Side-chain swaps in a nanobody against a Streptomyces DUF6262 family protein

Target sequence, possibly one domain of the protein: MTSSSQRTAQALRARSQRTEAGLVRIKSVVDQLAKSGAPITVAAVARQADVSRTFLYEHAEARNLVAEAILRARGLRARTDQPSTTRWRRPGVNAHSTPRRP

Starting nanobody: QVQLVETGGGLVQPGGSLKLSCAASGSTSGILIMGWYRQAPGKQRELVATMSENGYTYSEDSVKGRFTISRDNAKNTVYLQMNSLKPEDTAVYYCNALVFPGDFIDYWGQGTQVTVSS

Predicted complex (target, then binder):
Amino acid sequence: MTSSSQRTAQALRARSQRTEAGLVRIKSVVDQLAKSGAPITVAAVARQADVSRTFLYEHAEARNLVAEAILRARGLRARTDQPSTTRWRRPGVNAHSTPRRP
Amino acid sequence: QVQLVETGGGLVQPGGSLKLSCAASGSTSGILIMGWYRQAPGKQRELVATMSENGYTYSEDSVKGRFTISRDNAKNTVYLQMNSLKPEDTAVYYCNALVFPGDFIDYWGQGTQVTVSS
Repeated sequence: MTSSSQRTAQALRARSQRTEAGLVRIKSVVDQLAKSGAPITVAAVARQADVSRTFLYEHAEARNLVAEAILRARGLRARTDQPSTTRWRRPGVNAHSTPRRP
Repeated sequence: QVQLVETGGGLVQPGGSLKLSCAASGSTSGILIMGWYRQAPGKQRELVATMSENGYTYSEDSVKGRFTISRDNAKNTVYLQMNSLKPEDTAVYYCNALVFPGDFIDYWGQGTQVTVSS
């Protein structure tokens, strides 16, 4: 067994873990921005979630999280006198990239 | 740049139906969300229904069960099927696209009038 093959496998696992961590940070940041009414921009997300702009280009899950938050912010802004929630629905699709909301 | 063209508006009786279409052209590969907004006279523009690039949909509570957003196979045209129309649905309906490359930028169509009147 070569230690090079083991080091390559460990590097791939570490990259996958960093990707998941980046998605978690993005989710937290965009949810906070949407709730506060602050603009959701590429610069704000990249800075506050500590991810690169390239990360947003490379990961559709990241873009989906941002898009969903933008939609929530627009829904909240359009109904400022009614704090009732607008539920986001997903017709029978995998929940990995888009968490279900209560 | 993205260009959006709406069609399908018109005059319809209460309880009737219309189907709106919005065709996107230009740099469409970056579109994250397409959808419909509406603006009645003297009111703010409000979100009606949207669809994300991976197929998630959202509809405002007041139109749920009556309006359905869908899209063609090429994902460049979105439709709004509007059933059980009411006078309060009277508005100009605007197509919107949210585009990613660069910053998150909105593009808007010129709008199509929907009038629900007896």

The site was mostly helical: target Val42, Leu56, Tyr57 and a largely hydrophobic stretch from Arg63 to Arg74, with a loop carrying Ile40 and Thr41 alongside. The binder met it mainly through its three CDR loops. Numbering is sequential along each chain and follows no antibody scheme. Every structure and binding effect here was computed, and none was measured.

Step 1. The predicted binding outcome for arginine in place of Glu53 and alanine in place of Asp103 was a large loss against the starting design. In CDR2, Glu53 had formed a salt bridge with target Arg63, while Asp103 in CDR3 had hydrogen-bonded to the backbone of target Val42. The variant had no reliable pose. Charge repulsion and the missing hydrogen bond were both plausible causes.

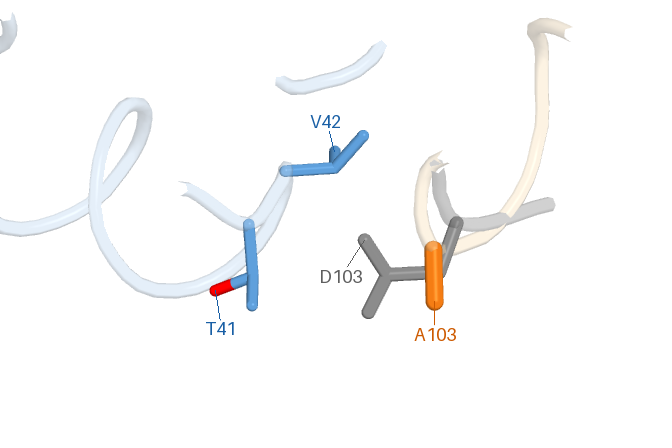
Alanine in place of Asp103 near target Thr41 and Val42, with the old side chain gray, the new one orange and target residues blue. The close-ups each come from a single predicted structure, whose polar contacts are dashed; the text goes by what most predictions agree on, which may be fewer bonds.

Step 2. Given tyrosine in place of Glu53 and valine in place of Asp103, the model expected greatly diminished binding. Again it could not place the binder with confidence. No positive charge was added this time, so removing the two acidic groups may have been enough, though their shares could not be separated.

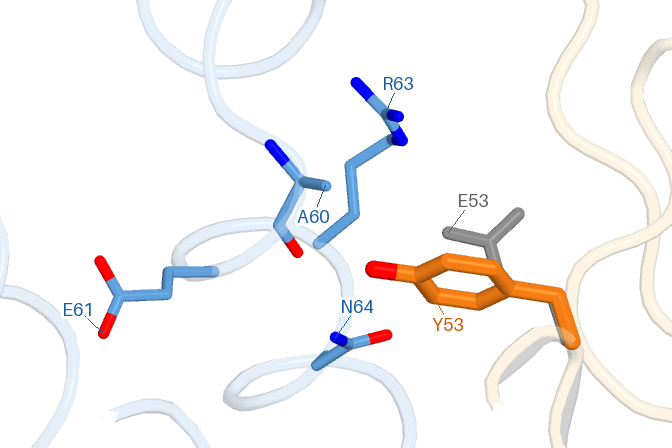
Tyrosine in place of Glu53, laid onto the earlier pose near target Arg63 and Asn64.

Step 3. With glycine in place of Leu32 and glutamate in place of Asp106, the binder was predicted to hold on far more loosely. Leu32 in CDR1 had rested against target Arg63, and Asp106 in CDR3 had paired with target Arg74. No dependable pose emerged. Glycine removes a whole side chain while glutamate keeps its charge, which made position 32 the likelier, but unproven, cause.

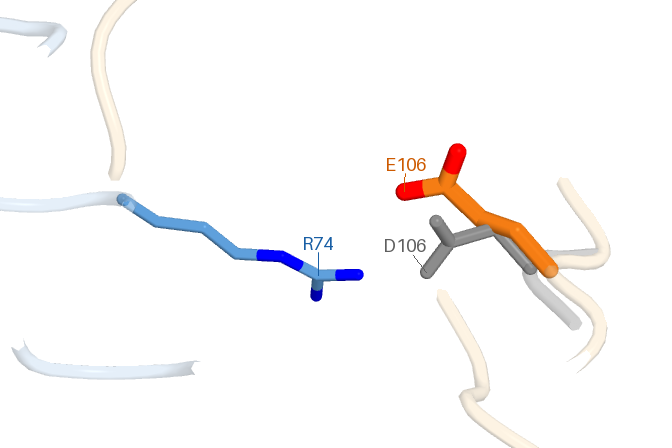
Glutamate in place of Asp106, overlaid on the earlier pose beside target Arg74.

Step 4. The computed outcome for glycine in place of Asn54 was a gain, making this the running best. This CDR2 position only grazed target Asn64, before and after, so glycine may have acted through backbone freedom. As the binder shifted, its Ile33, Tyr58 and Phe104 picked up target Ile70, Gly75 and Ile40 respectively, although Asp103 lost its hydrogen bond.

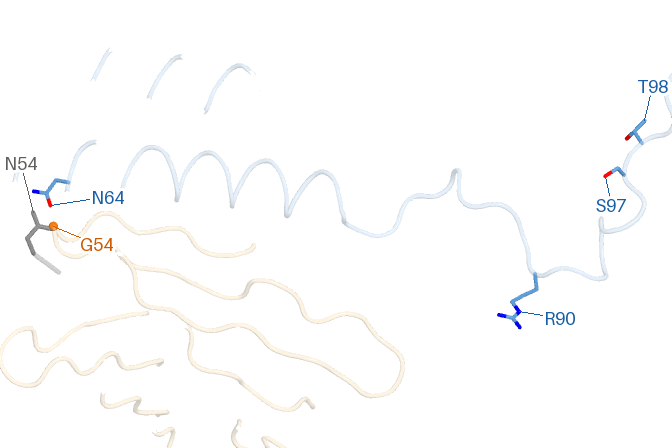
Glycine in place of Asn54, with target Asn64 among the residues drawn.

Step 5. Given isoleucine in place of Phe100 and tyrosine in place of Phe104, both in CDR3, the model expected improved binding, and both were carried forward. Ile100 kept target Val42 and Tyr57 but let go of Leu56. Tyr104 covered the same patch as before: target Ile40, Thr41, Val42, Val66 and Ile70. In the adjusted pose, binder Asp103 regained its hydrogen bond and the backbone of binder Ser29 formed one with target Arg63. Neither swap could be credited alone.

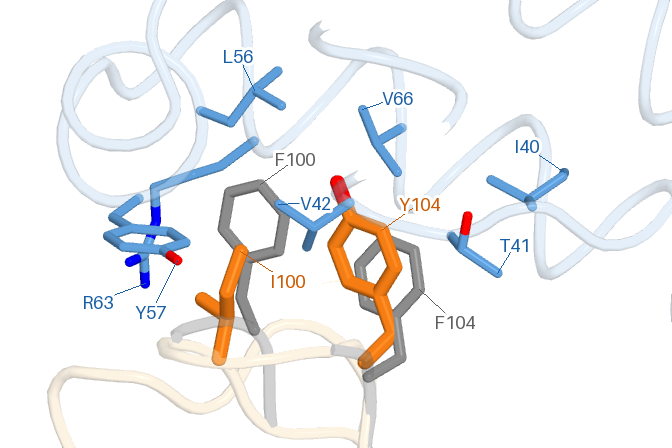
Isoleucine in place of Phe100 and tyrosine in place of Phe104 near target Val42, Tyr57 and Val66, with the old binder laid onto the new pose.

Step 6. With lysine in place of Tyr56, the binder was predicted to hold on more loosely than the running best. The CDR2 tyrosine had lain against target Glu68 and Leu71. Lysine kept only Glu68 and made no salt bridge with it, so nothing obvious made up for the lost hydrophobic contact.

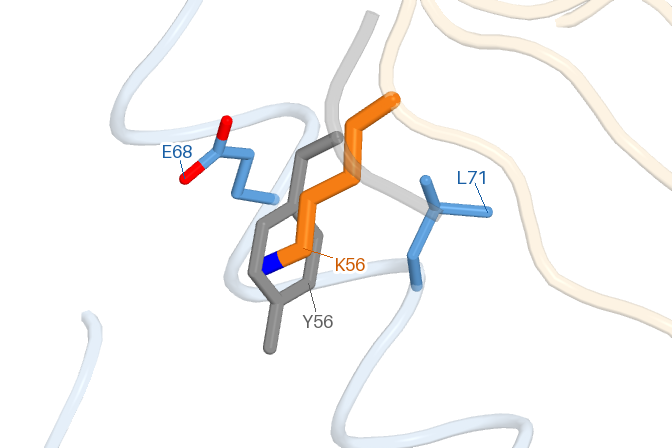
Lysine in place of Tyr56, beside target Glu68 and Leu71.

Step 7. The predicted outcome for aspartate in place of Tyr58 and phenylalanine in place of Leu98 was a large loss. In CDR2, Asp58 traded packing on target Gly75 for a salt bridge with Arg79, but binder Asp61 lost its own bridge to that arginine. Phe98 in CDR3 still touched target Ile70, while binder Tyr104 came off it, perhaps crowded by the new ring. Binder Leu47 also left target Arg74.

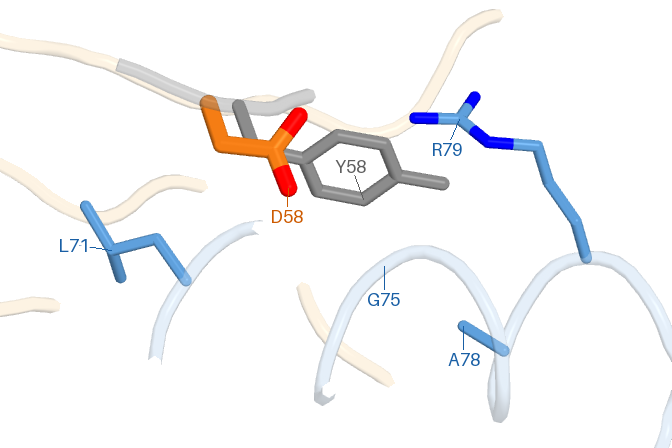
Aspartate in place of Tyr58, near target Gly75 and Arg79.

Step 8. Given threonine in place of Tyr58, the model expected diminished binding. Threonine scarcely reached target Leu71 and Gly75, and binder Leu47 and Asp61 lost the same contacts as in step 7. Since glycine leaves a helix surface open, a broad ring probably covered it better than either short side chain.

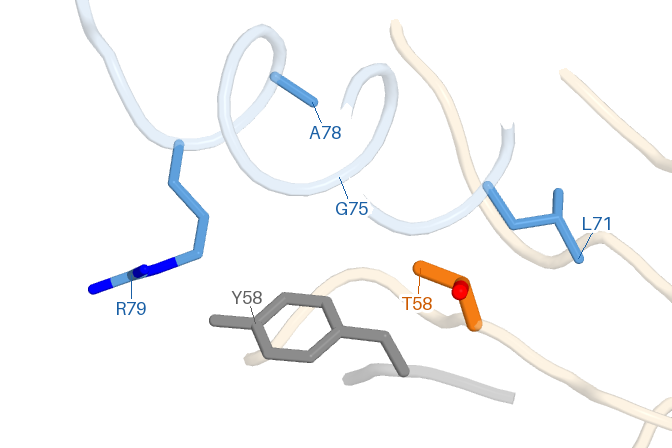
Threonine in place of Tyr58, near target Leu71 and Gly75.

Step 9. With tryptophan in place of Leu98 and phenylalanine in place of Ile100, the predicted hold was far looser, and no credible pose remained. Leu98 had sat on target Ile70, and Ile100 on Val42 and Tyr57. Earlier designs had accommodated Phe100, so excess bulk at 98 was the stronger suspect, in line with step 7.

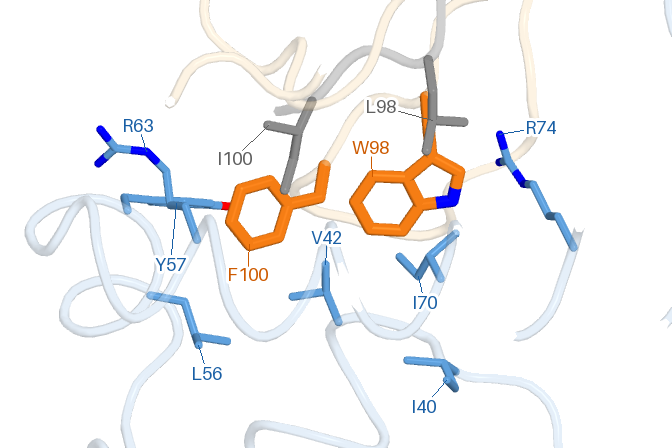
Tryptophan in place of Leu98 and phenylalanine in place of Ile100, with target Val42, Tyr57 and Ile70.

Step 10. The computed outcome for lysine in place of Tyr56 and arginine in place of Pro101 was a gain, and both joined the running best. Neither new residue touched the target consistently, although Tyr56 had contacted its Glu68 and Leu71, and Pro101 its Tyr57. The binder resettled, bringing its Leu32 and Leu98 onto target Ala67 and its Tyr37 into a hydrogen bond with Arg74, while its Ile33, Leu47 and Tyr58 each gave up a contact. Lys56 alone had been a predicted loss in step 6, so the swap at 101 made the difference here, possibly by freeing CDR3 from proline's rigidity.

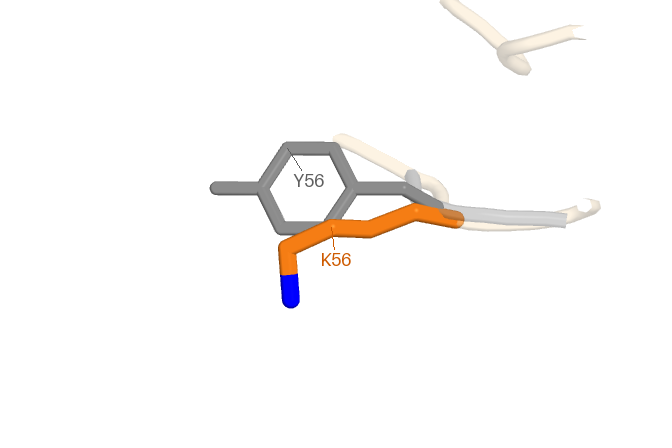
Lysine in place of Tyr56, with the old binder laid onto the new pose and no target residue near enough to draw.

Step 11. Given leucine in place of Gly30 and leucine in place of Tyr104, the model expected diminished binding. Leu30 in CDR1 added packing on target Tyr57 and Arg63, but Leu104 kept only Val42, giving up Thr41, Val66 and Ile70. The hydrogen bonds from binder Ser29 and Tyr37 also went. The shrunken footprint at 104 may have outweighed the new contacts.

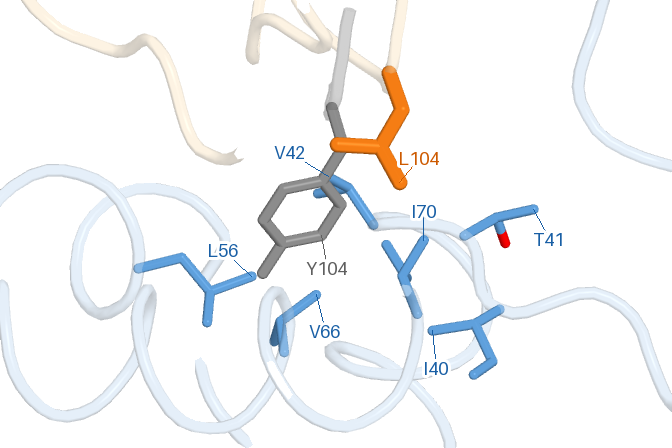
Leucine in place of Tyr104, facing target Thr41, Val42, Val66 and Ile70.

Step 12. With methionine in place of Ile100 and phenylalanine in place of Asp103, the binder was predicted to hold on much more loosely. Methionine preserved the contacts Ile100 had by then, with target Val42, Leu56 and Tyr57. Phe103 lost both the packing on target Thr41 and the backbone hydrogen bond to Val42, making it the more probable cause.

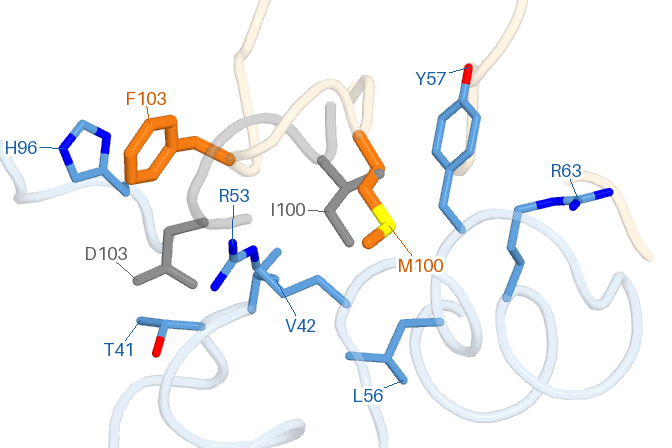
Methionine in place of Ile100 and phenylalanine in place of Asp103, near target Thr41, Val42, Leu56 and Tyr57.

Step 13. The predicted outcome for threonine in place of Asp103 was a loss. Threonine only brushed target Thr41 and Val42, and the hydrogen bond disappeared. Its hydroxyl apparently could not stand in for a carboxylate, which is well suited to accepting a bond from a backbone NH.

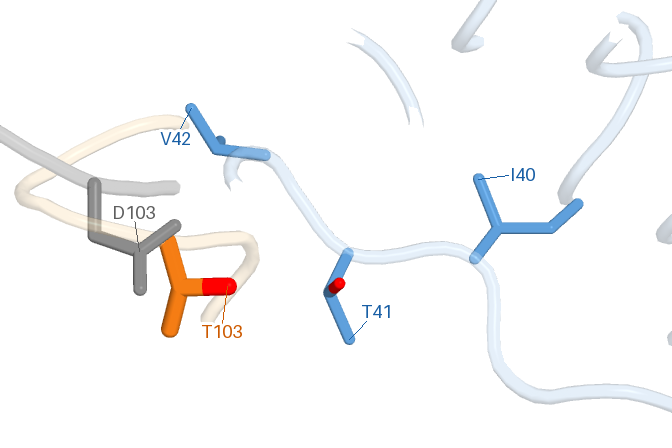
Threonine in place of Asp103, beside target Ile40, Thr41 and Val42.

Step 14. Given leucine in place of Asp103, the model expected sharply diminished binding. Leucine resembles aspartate in shape but cannot hydrogen-bond through its side chain, and it hardly met target Val42. Binder Tyr37 and Gly102 also lost their hydrogen bonds to target Arg74 and Tyr57. This suggested that the polar group at 103 helped seat the wider interface.

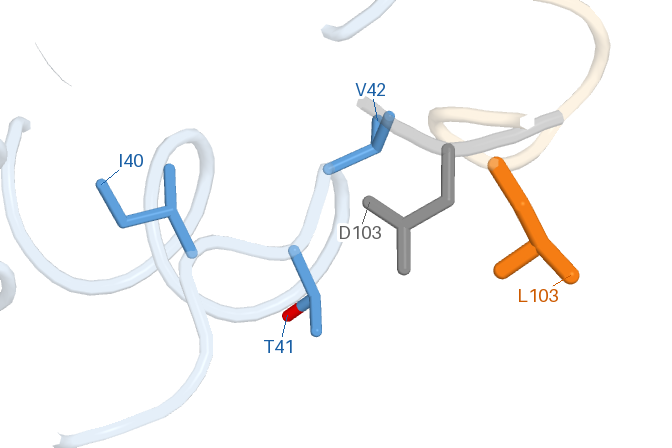
Leucine in place of Asp103, beside target Ile40, Thr41 and Val42.

Step 15. With valine in place of Ile33, the binder was predicted to hold on about as tightly as the running best, which stayed unchanged. The shorter CDR1 side chain kept target Leu71 and lost Ala67. Binder Leu32 and Leu98 already covered that alanine, which may explain the tolerance.

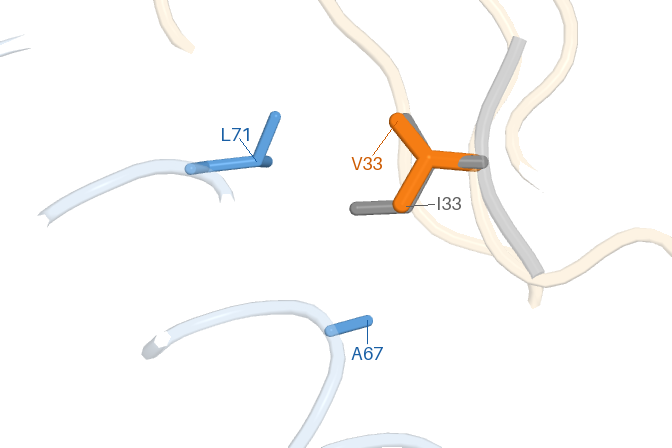
Valine in place of Ile33, next to target Ala67 and Leu71.

Step 16. The computed outcome for tryptophan in place of Tyr104 was a large loss. Tryptophan touched the same residues, target Thr41, Val42, Val66 and Ile70, but the pose moved. Binder Ser29 and Tyr37 lost their hydrogen bonds, and Ile100 came off target Leu56. The double ring seemed too large to fit without displacing the rest of the binder.

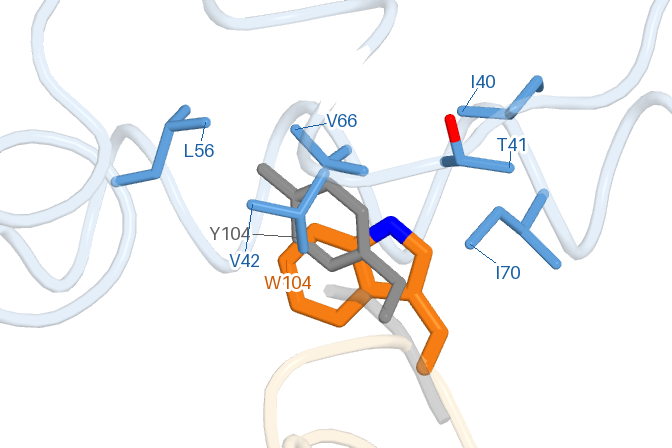
Tryptophan in place of Tyr104, facing target Thr41, Val42, Val66 and Ile70.

Step 17. Given tyrosine in place of Leu32 and aspartate in place of Asn96, the model expected far weaker binding. Locally both looked attractive: Tyr32 kept its packing and added hydrogen bonds to the backbone of target Arg63 and Ala67, while Asp96 in CDR3 turned a glancing contact with Arg74 into a salt bridge. However, binder Leu98 left target Ala67, Ile100 left Val42, and the Ser29 hydrogen bond broke. Those losses may have dominated, despite other new packing.

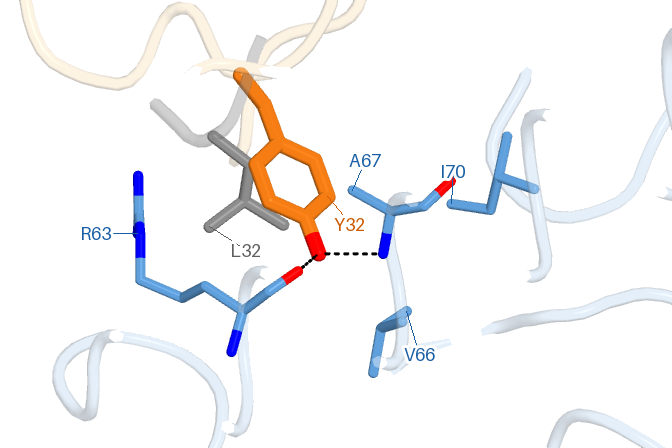
Tyrosine in place of Leu32, near target Arg63 and Ala67.

Step 18. With tyrosine in place of Asn96 and glutamine in place of Asp106, the predicted hold was about as tight as that of the running best, and neither swap was kept. Gln106 exchanged the salt bridge with target Arg74 for a hydrogen bond. Tyr96 reached target Leu71 and binder Trp108 met Arg74, while Ile100 lost target Leu56. The gains and losses may simply have cancelled.

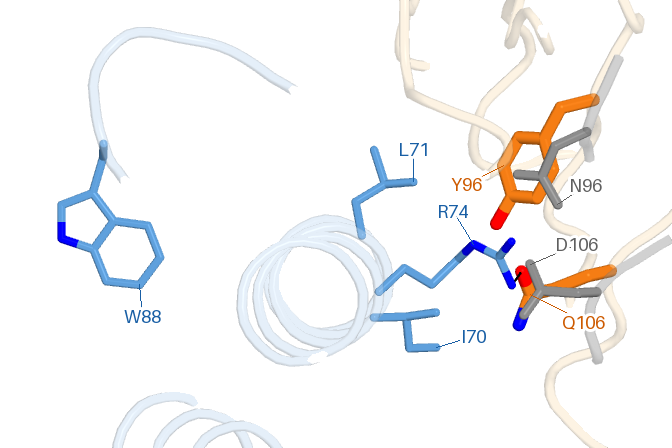
Tyrosine in place of Asn96 and glutamine in place of Asp106, near target Leu71 and Arg74.

The best design overall came from step 10 and carried Gly54, Lys56, Ile100, Arg101 and Tyr104. It had a confidently modelled interface and was predicted to bind far better than the start.

Final sequence: QVQLVETGGGLVQPGGSLKLSCAASGSTSGILIMGWYRQAPGKQRELVATMSEGGKTYSEDSVKGRFTISRDNAKNTVYLQMNSLKPEDTAVYYCNALVIRGDYIDYWGQGTQVTVSS

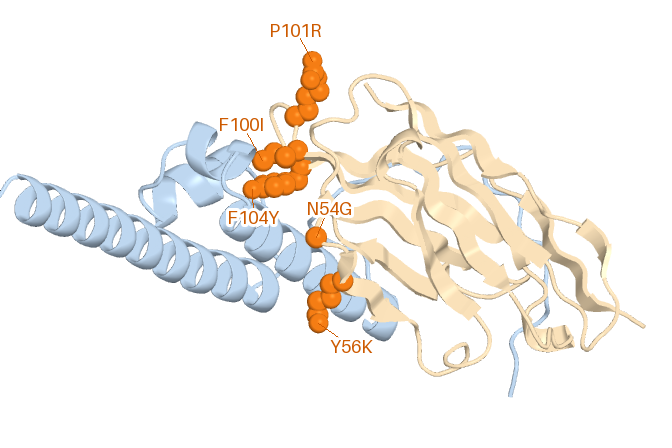
The final complex, with the target pale blue, the binder pale orange and the side chains that differ from the start as orange spheres.

For this target, the predictions favored a hydrophobic center of moderately sized side chains. That meant binder Leu32, Leu98 and isoleucine or valine at 33 along target Ala67, Ile70 and Leu71, with Ile100 against target Val42, Leu56 and Tyr57. Binder position 104 suited a single aromatic ring spanning target Val42, Val66 and Ile70.

Around that center, they favored Asp103 for the backbone of target Val42, Glu53 facing target Arg63 (though it was never changed alone), and Tyr37 with aspartate, or possibly glutamine, at 106 for target Arg74. Gly54 and the Lys56 and Arg101 pair appeared to help indirectly, through the pose. The predictions argued against replacing Asp103, putting tryptophan at 104 or shortening Tyr58, and, less certainly, against aromatic bulk at 98 or glycine or tyrosine at 32. An added salt bridge or hydrogen bond did not pay when the central packing loosened along with it.